# Substitutions in a minibinder against SpoVG

The target is the bacterial septation protein SpoVG.

Target sequence: MQVTEVRITLRDEPKLKAFANITFDDSFVIRGLKIINGQKGFFVSMPSRKRIDGSFQDIVHPVSVDLRKHIEDKVLEAFDRKMKEII

Starting binder sequence: SERREIQRVVREASVEEVRELARFVQKYGSSVEELRREAGRLSGRARRVLERLLRLAEKYGSDFFVDNLLVVLFGYLDAAAEAAAANQ

Predicted structure:
Amino acid sequence: MQVTEVRITLRDEPKLKAFANITFDDSFVIRGLKIINGQKGFFVSMPSRKRIDGSFQDIVHPVSVDLRKHIEDKVLEAFDRKMKEII
Amino acid sequence: SERREIQRVVREASVEEVRELARFVQKYGSSVEELRREAGRLSGRARRVLERLLRLAEKYGSDFFVDNLLVVLFGYLDAAAEAAAANQ
């Protein structure tokens, strides 16, 4: 399962730096990922939804360490490229 | 979990309180101590939410407290925007 496309929408904010949409195997899209400037560097947050009990839960998440790393690497690589385009 | 405890506090706040708080945490959220120091900038309603969150940070807070707080605040605002769109 491979990320084959990342589309970045930049934000002009100190912590919420961008939204990302990712495509797996040219076949399946997840929208609404966030790139956040965190305490130990940029990280990727999954899209979430409000449950009946009022809590928020990720609607999708990687269940393996390898897939989590792969998603973060691909999204952050695309974010880096997008930031360089606006110099 | 820390994120779940933060959610319990945030879920009771209004959209406007969360919007104000998200802007504040983005600007002053380099540390929990900076959030505490700058809390007087918030409206009274948003400040009360922050004070509850700071008590969680004192009791349970990790090195990632602000990151988890941002995730929860942004998740709330995503959910609020989705609900508004669905009602149109």

All structures and changes in binding described here are computed predictions, not measurements.

## Around the target's Lys15

The first candidate, Q26M+L70S, is predicted to bind far more weakly than the starting design, which remains the incumbent. The binder's Gln26, in helix 2, lies along the target's Glu13–Lys15 loop and hydrogen-bonds to Glu13 and the backbone of Lys15 and Leu16. Binder Leu70, in helix 5, rests against Lys15. Methionine cannot reproduce those hydrogen bonds, and serine offers little nonpolar surface. The candidate has no reliable pose, however, and the two effects cannot be separated.

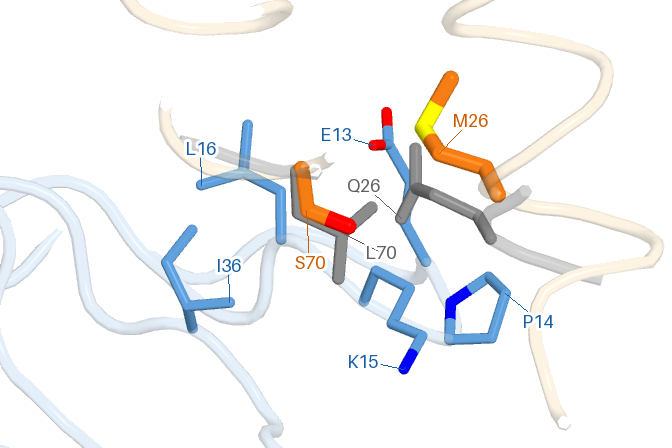
Q26M+L70S near target Glu13, Pro14, Lys15, Leu16 and Ile36, with old side chains in gray, new ones in orange and target residues in blue. The close-ups each come from a single predicted structure, whose polar contacts are dashed; the text counts only contacts that most of the models share.

L70Y is also far inferior by the score and is dropped. Again the binder cannot be placed with confidence. Leucine suits the hydrocarbon stem of the target's Lys15, and a larger, rigid ring may not fit the same space.

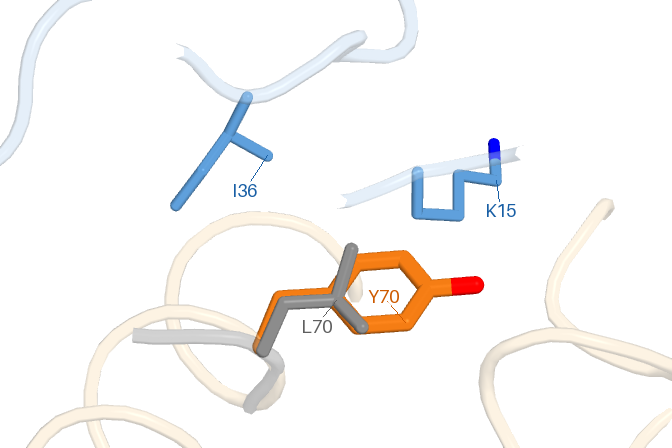
L70Y beside target Lys15 and Ile36.

## Helix 1 and the face of helix 5

Q7A is predicted to be harmless, though no improvement, so the incumbent stays. In helix 1, binder Gln7 leans on the target's Phe56 and hydrogen-bonds to its backbone, whereas alanine makes no lasting contact. Those interactions apparently contribute little.

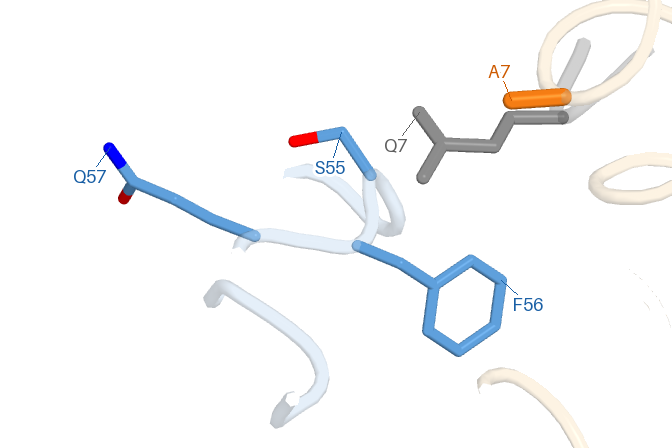
Q7A near target Ser55, Phe56 and Gln57.

For D67E, the predicted effect is strongly negative, and aspartate is retained. Binder Asp67, in helix 5, sits against the target's Gly38, Gln39 and Phe43 and accepts a hydrogen bond from the Gln39 backbone. Glutamate keeps all of this and adds a bond to the Lys40 backbone, while binder Leu70 and Ala79 reach target Ile36 and Arg49, respectively. The contacts do not explain the loss. One possibility is that the extra methylene fits less comfortably against this loop.

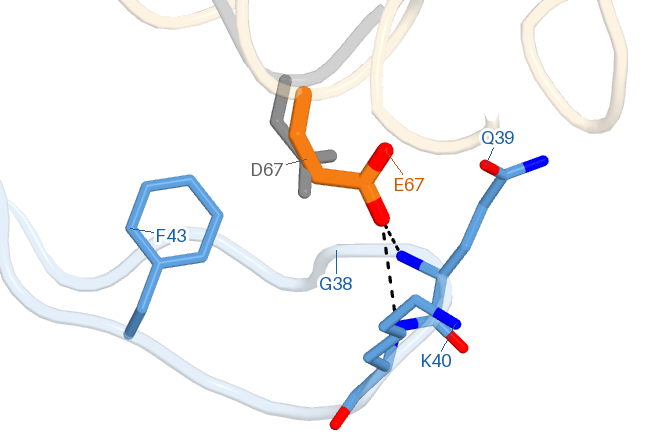
D67E among target Gly38, Gln39, Lys40 and Phe43.

V71A is predicted to weaken binding greatly and is set aside. One turn further along helix 5, binder Val71 presses against the target's Phe43, but alanine only grazes Ile36, Phe43 and Ser45. New contacts from binder Val66 to target Gln39 and from Ala79 to Arg49 do not compensate. Removing two methyl groups probably leaves a hydrophobic patch underfilled.

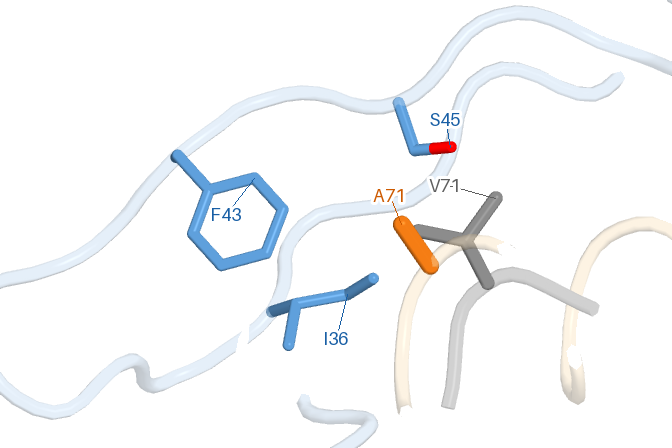
V71A facing target Ile36, Phe43 and Ser45.

Q7I+V71F is far inferior to the incumbent by the score and is not kept. No dependable pose emerges to show what replaces the binder's contacts with target Phe56 and Phe43. Since position 7 tolerates alanine, suspicion falls on a phenylalanine too bulky for the space at 71, although neither substitution is tested alone.

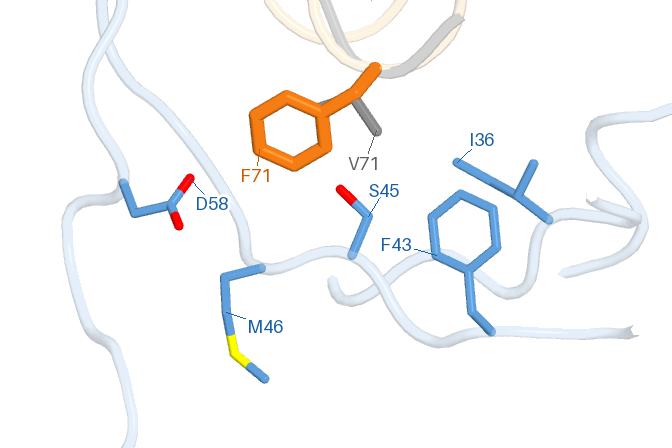
V71F, laid onto the earlier design's pose, with target Ile36, Phe43, Ser45, Met46 and Asp58.

With R3S, predicted binding is essentially unchanged, and the incumbent stands. Neither arginine nor serine at this position early in helix 1 stays in touch with the target, which is consistent with the outcome. An added contact between binder Val71 and target Ser45 brings no evident benefit.

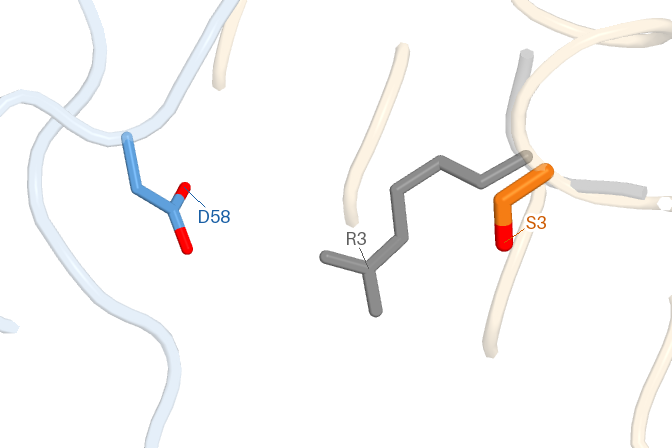
R3S with target Asp58.

Q7M+F64P has a neutral predicted effect and is not carried forward. Binder Met7 gives up the hydrogen bond to the target's Phe56 backbone but lies against both Ser55 and Phe56. In helix 5, Phe64 rests on the target's Lys40, a contact that proline loses. Unless the two substitutions offset each other, neither the amide at 7 nor the ring at 64 matters much.

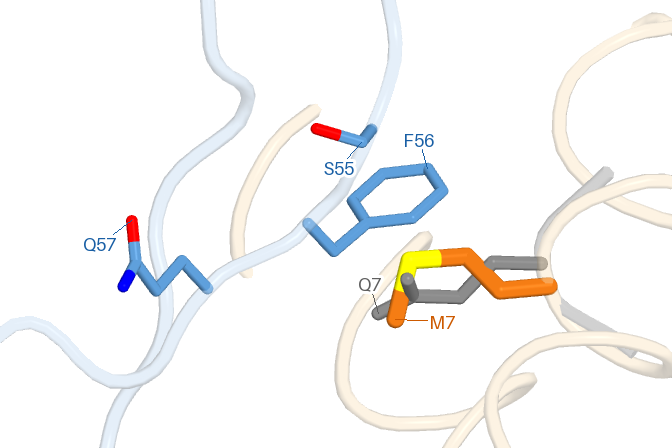
Q7M beside target Ser55, Phe56 and Gln57.

## The target's Glu13 and Gln39 loops

Q26D is predicted to be harmful, so glutamine stays. Binder Asp26 still touches the target's Lys15 and bonds to its backbone, but it loses the Pro14 contact and the hydrogen bonds to Glu13 and Leu16. It also places a negative charge close to Glu13. Repulsion and shorter reach are the likely causes, and they seem to outweigh new contacts from binder Val72 to target Phe56 and from Ala79 to Arg49.

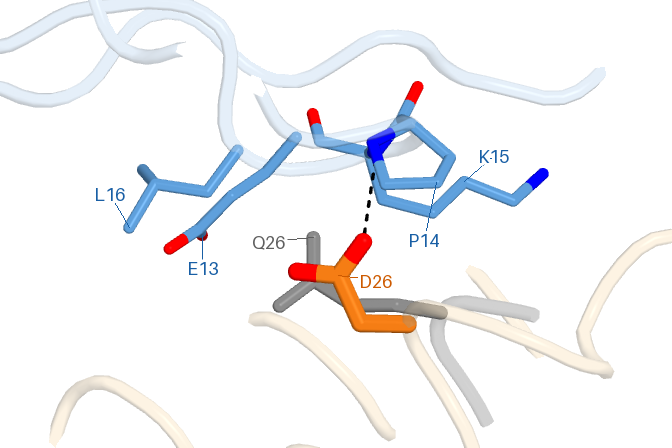
Q26D against target Glu13, Pro14, Lys15 and Leu16.

The candidate D67E+Y76E is predicted to bind much more weakly and is discarded. It yields no trustworthy pose. Besides lengthening the acid at the target's Gln39 loop, it replaces binder Tyr76, which lies against target Phe56, with a charged group poorly suited to an aromatic neighbor. D67E is very costly by itself, so the share due to Y76E is unknown.

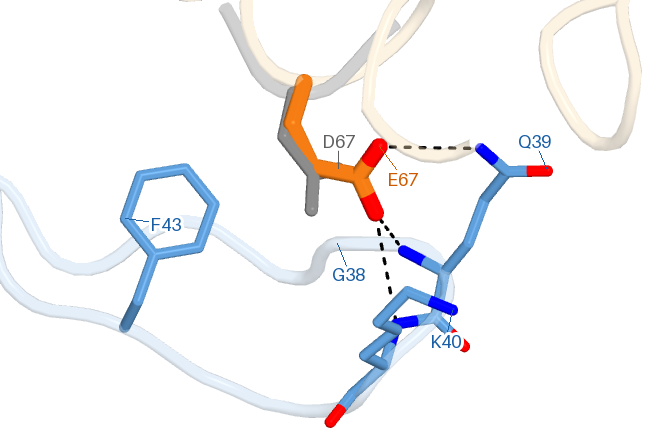
D67E with target Gly38, Gln39, Lys40 and Phe43.

F64Y+D67E is inferior by the score, leaving the incumbent in place. Binder Tyr64 meets the target's Lys40 as phenylalanine does, and Glu67 again adds a bond to the Lys40 backbone. Binder Gln7, Val66 and Leu70 also pick up target Ser55, Gln39 and Ile36, respectively. The loss is smaller than with D67E alone, so tyrosine may soften it, but the contacts do not show how.

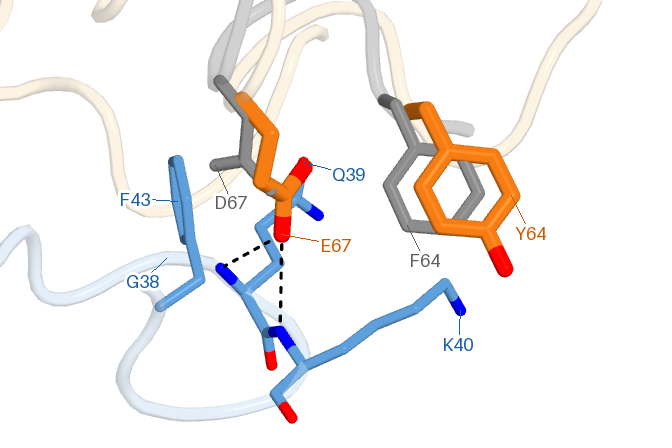
F64Y+D67E around target Gly38, Gln39, Lys40 and Phe43.

F64D+E82R is predicted to strengthen binding and becomes the incumbent. Binder Asp64 exchanges a nonpolar contact with the target's Lys40 for a salt bridge. Far along helix 5, where Glu82 has no stable partner, Arg82 hydrogen-bonds to the target's Ser48 backbone and lies against Ile59. Binder Asp78 also gains a bond to the Ser48 backbone, and Ala79 meets Arg49. An acid complements the lysine, and arginine combines long reach with hydrogen-bond donors, so either substitution or both could account for the gain.

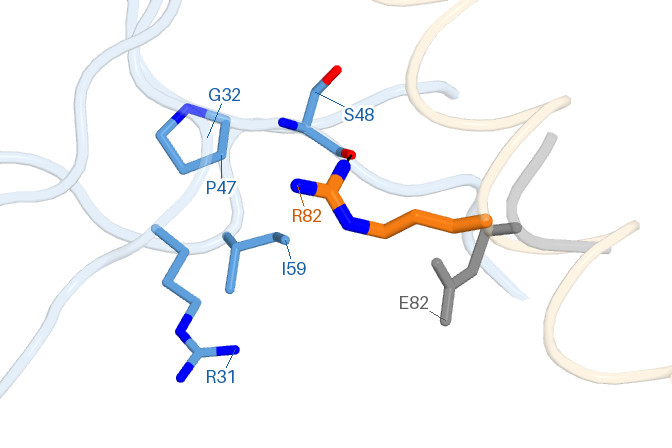
E82R near target Arg31, Gly32, Pro47, Ser48 and Ile59.

The predicted effect of S30L is negative, and serine is kept. This binder loop residue hydrogen-bonds to the target's Gln39 through its own backbone, and leucine preserves that bond without adding a contact. Elsewhere, binder Arg82 loses touch with target Ile59. The local contacts offer no explanation, though a small polar residue may suit the loop better.

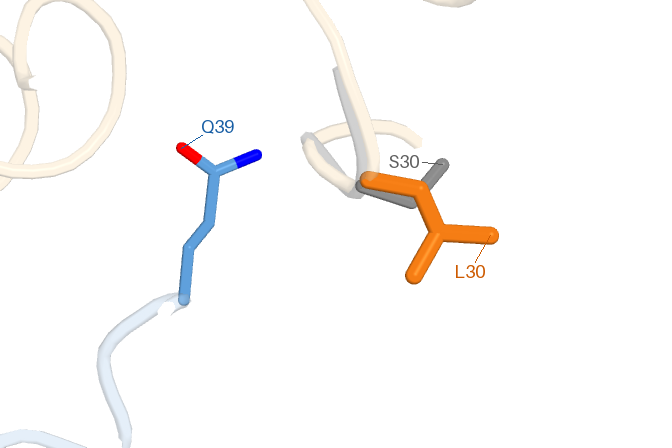
S30L next to target Gln39.

D67G is predicted to be very harmful and is rejected. The model finds no convincing placement for the binder. Glycine removes the side chain that fits against target Gly38, Gln39 and Phe43 and accepts the Gln39 backbone hydrogen bond. Its flexibility may also loosen helix 5.

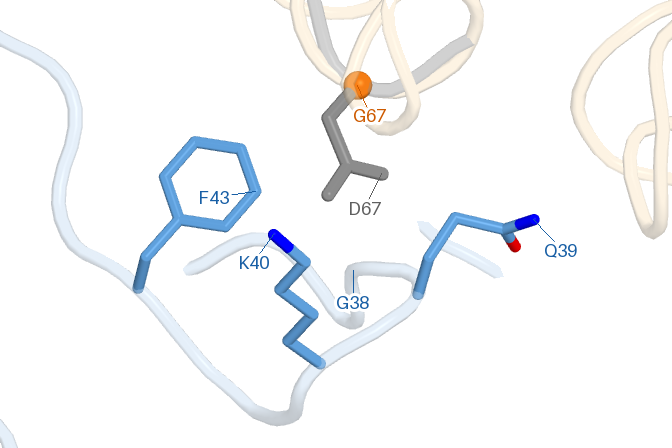
D67G, laid onto the earlier design's pose, with target Gly38, Gln39, Lys40 and Phe43.

## The target's Phe56 strand and the length of helix 5

R11M+V72I is predicted to bind more tightly and takes over as the incumbent. Binder Arg11, in helix 1, bonds to the target's Asp53 backbone in the starting design, but by this stage it only brushes Gly54 and Phe56. Methionine settles against Gly54 and Ser55. In helix 5, Val72 has no persistent contact, whereas the slightly larger isoleucine reaches Phe56. Binder Gln7 gains a contact with Ser55, and Ala79 loses its contact with Phe56. Better nonpolar coverage of this strand is a plausible cause, with the credit belonging to the pair.

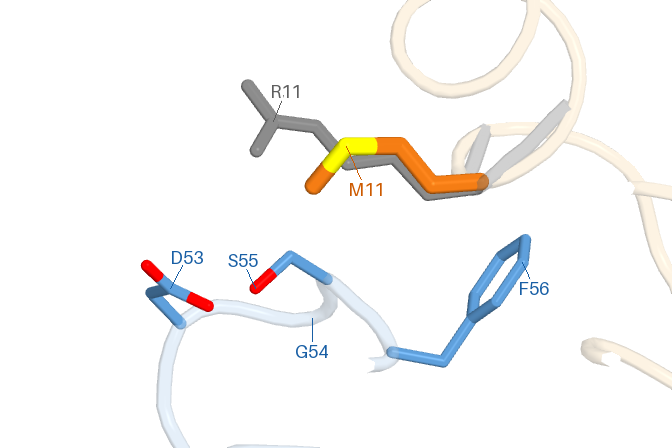
R11M alongside target Asp53, Gly54, Ser55 and Phe56.

D67E+Y76V is predicted to weaken binding sharply and goes no further. Binder Glu67 makes the same loop contacts as in earlier models, and Val76 still touches the target's Phe56. Binder Ala79 shifts from Lys50 to Phe56, Met11 loses Gly54, and Asp78 loses its bond to the Ser48 backbone. These changes suggest a slightly altered seating, but D67E alone could account for a loss this large.

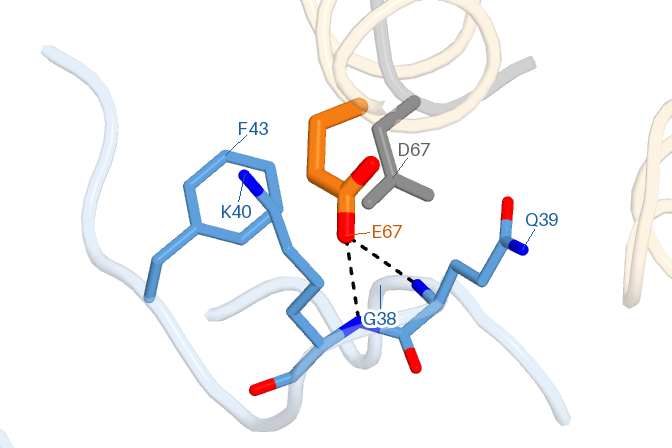
D67E set against target Gly38, Gln39, Lys40 and Phe43.

By the score, V10F+M11S is inferior, and the incumbent holds. Binder Val10 only skims the target's Phe56, and phenylalanine makes no sustained contact despite its size. Ser11 keeps just a faint touch on Gly54, where methionine covers Gly54 and Ser55. Further away, binder Gln26 loses its bond to Glu13 and its side-chain packing with Lys15, and Asp67 fits less closely against Gln39. A new bond from binder Ser30 to Lys15 and a contact from Ala79 to Phe56 do not make up the difference. Reduced coverage at 11 may contribute, but it is not isolated from the added bulk at 10.

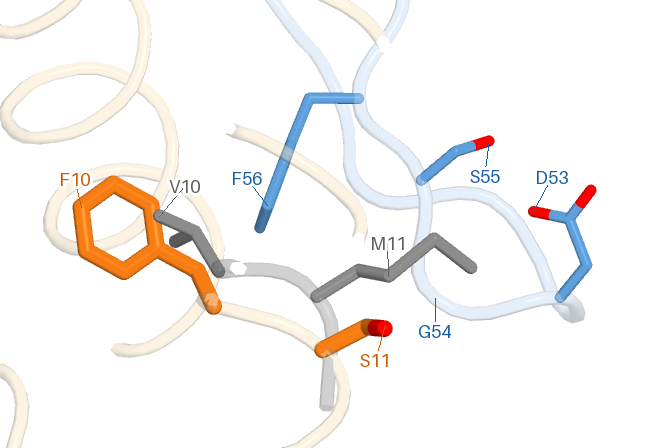
V10F+M11S near target Asp53, Gly54, Ser55 and Phe56.

D67I is far inferior by the score and is not adopted. Its pose is too uncertain to interpret. Isoleucine is branched and nonpolar, and cannot accept the hydrogen bond from the target's Gln39 backbone. Together with glycine and glutamate, it suggests that this site needs both the polarity and the length of aspartate.

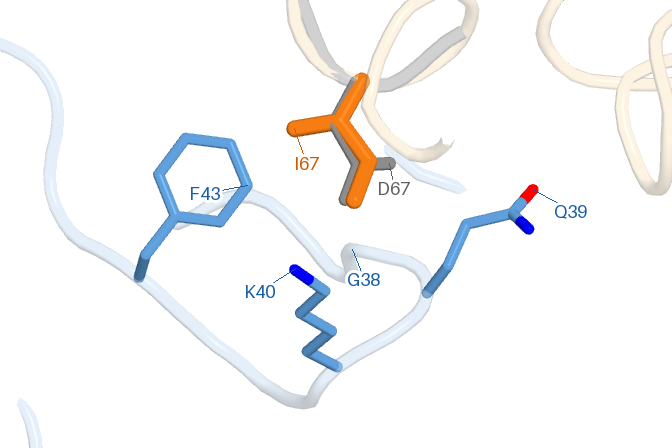
D67I, laid onto the earlier design's pose, with target Gly38, Gln39, Lys40 and Phe43.

A83E is predicted to be helpful and becomes the incumbent. Binder Ala83, toward the end of helix 5, has no regular contact with the target, while glutamate reaches Lys50 and forms a salt bridge. With no other substitution or contact change involved, this charge pair is the likely source of the gain.

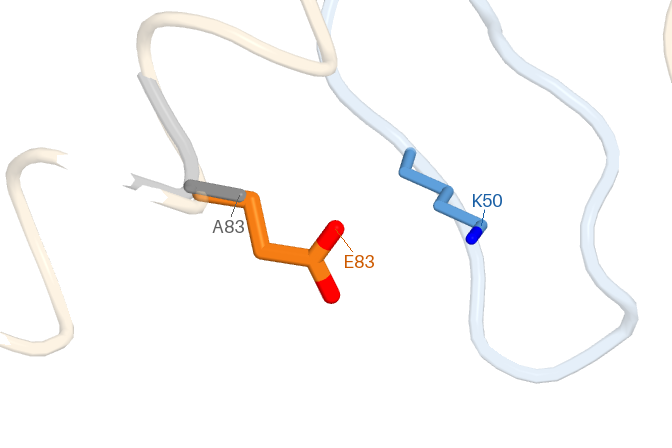
A83E with target Lys50.

## What SpoVG wants from a binder

The best design overall carries R11M+F64D+V72I+E82R+A83E. It is predicted to bind far more tightly than the starting design, and its interface is modelled with confidence.

Final binder sequence: SERREIQRVVMEASVEEVRELARFVQKYGSSVEELRREAGRLSGRARRVLERLLRLAEKYGSDDFVDNLLVILFGYLDAAAREAAANQ

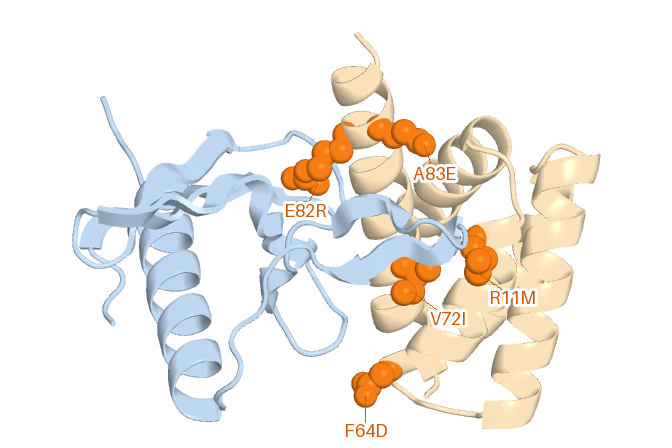
The final complex, with the target in pale blue, the binder in pale orange and the side chains that differ from the start as orange spheres.

The predictions favor a closely fitted core on the binder's helix 5. Position 67 prefers aspartate against the target's Gly38–Gln39 loop, position 70 leucine against Lys15, and position 71 valine against Phe43. In helix 2, Gln26 supplies a neutral amide that bonds to the Glu13 loop, and Ser30 is preferred to leucine in the loop that follows. Binder Phe74, against target Leu16, Lys34 and Ile36, and Asp78, paired with Lys34, also belong to the modelled interface, but are never varied.

The predicted gains come from around that core. They favor acids at binder positions 64 and 83, opposite target Lys40 and Lys50, and arginine at 82, reaching the Ser48 backbone and Ile59. They also favor nonpolar side chains along the target's Gly54–Phe56 strand, where binder Met11 and Ile72 join Tyr76. Of the adopted substitutions, only A83E is supported by a test on its own. Binder positions 3 and 7 appear comparatively tolerant.

The predictions argue against replacing Asp67, even with glutamate, and against shrinking Val71, putting a large ring at 70 or perhaps 71, or placing an acid at 26 beside the target's Glu13. Extra contacts alone are a poor guide, since several candidates gain them and are still predicted to bind more weakly.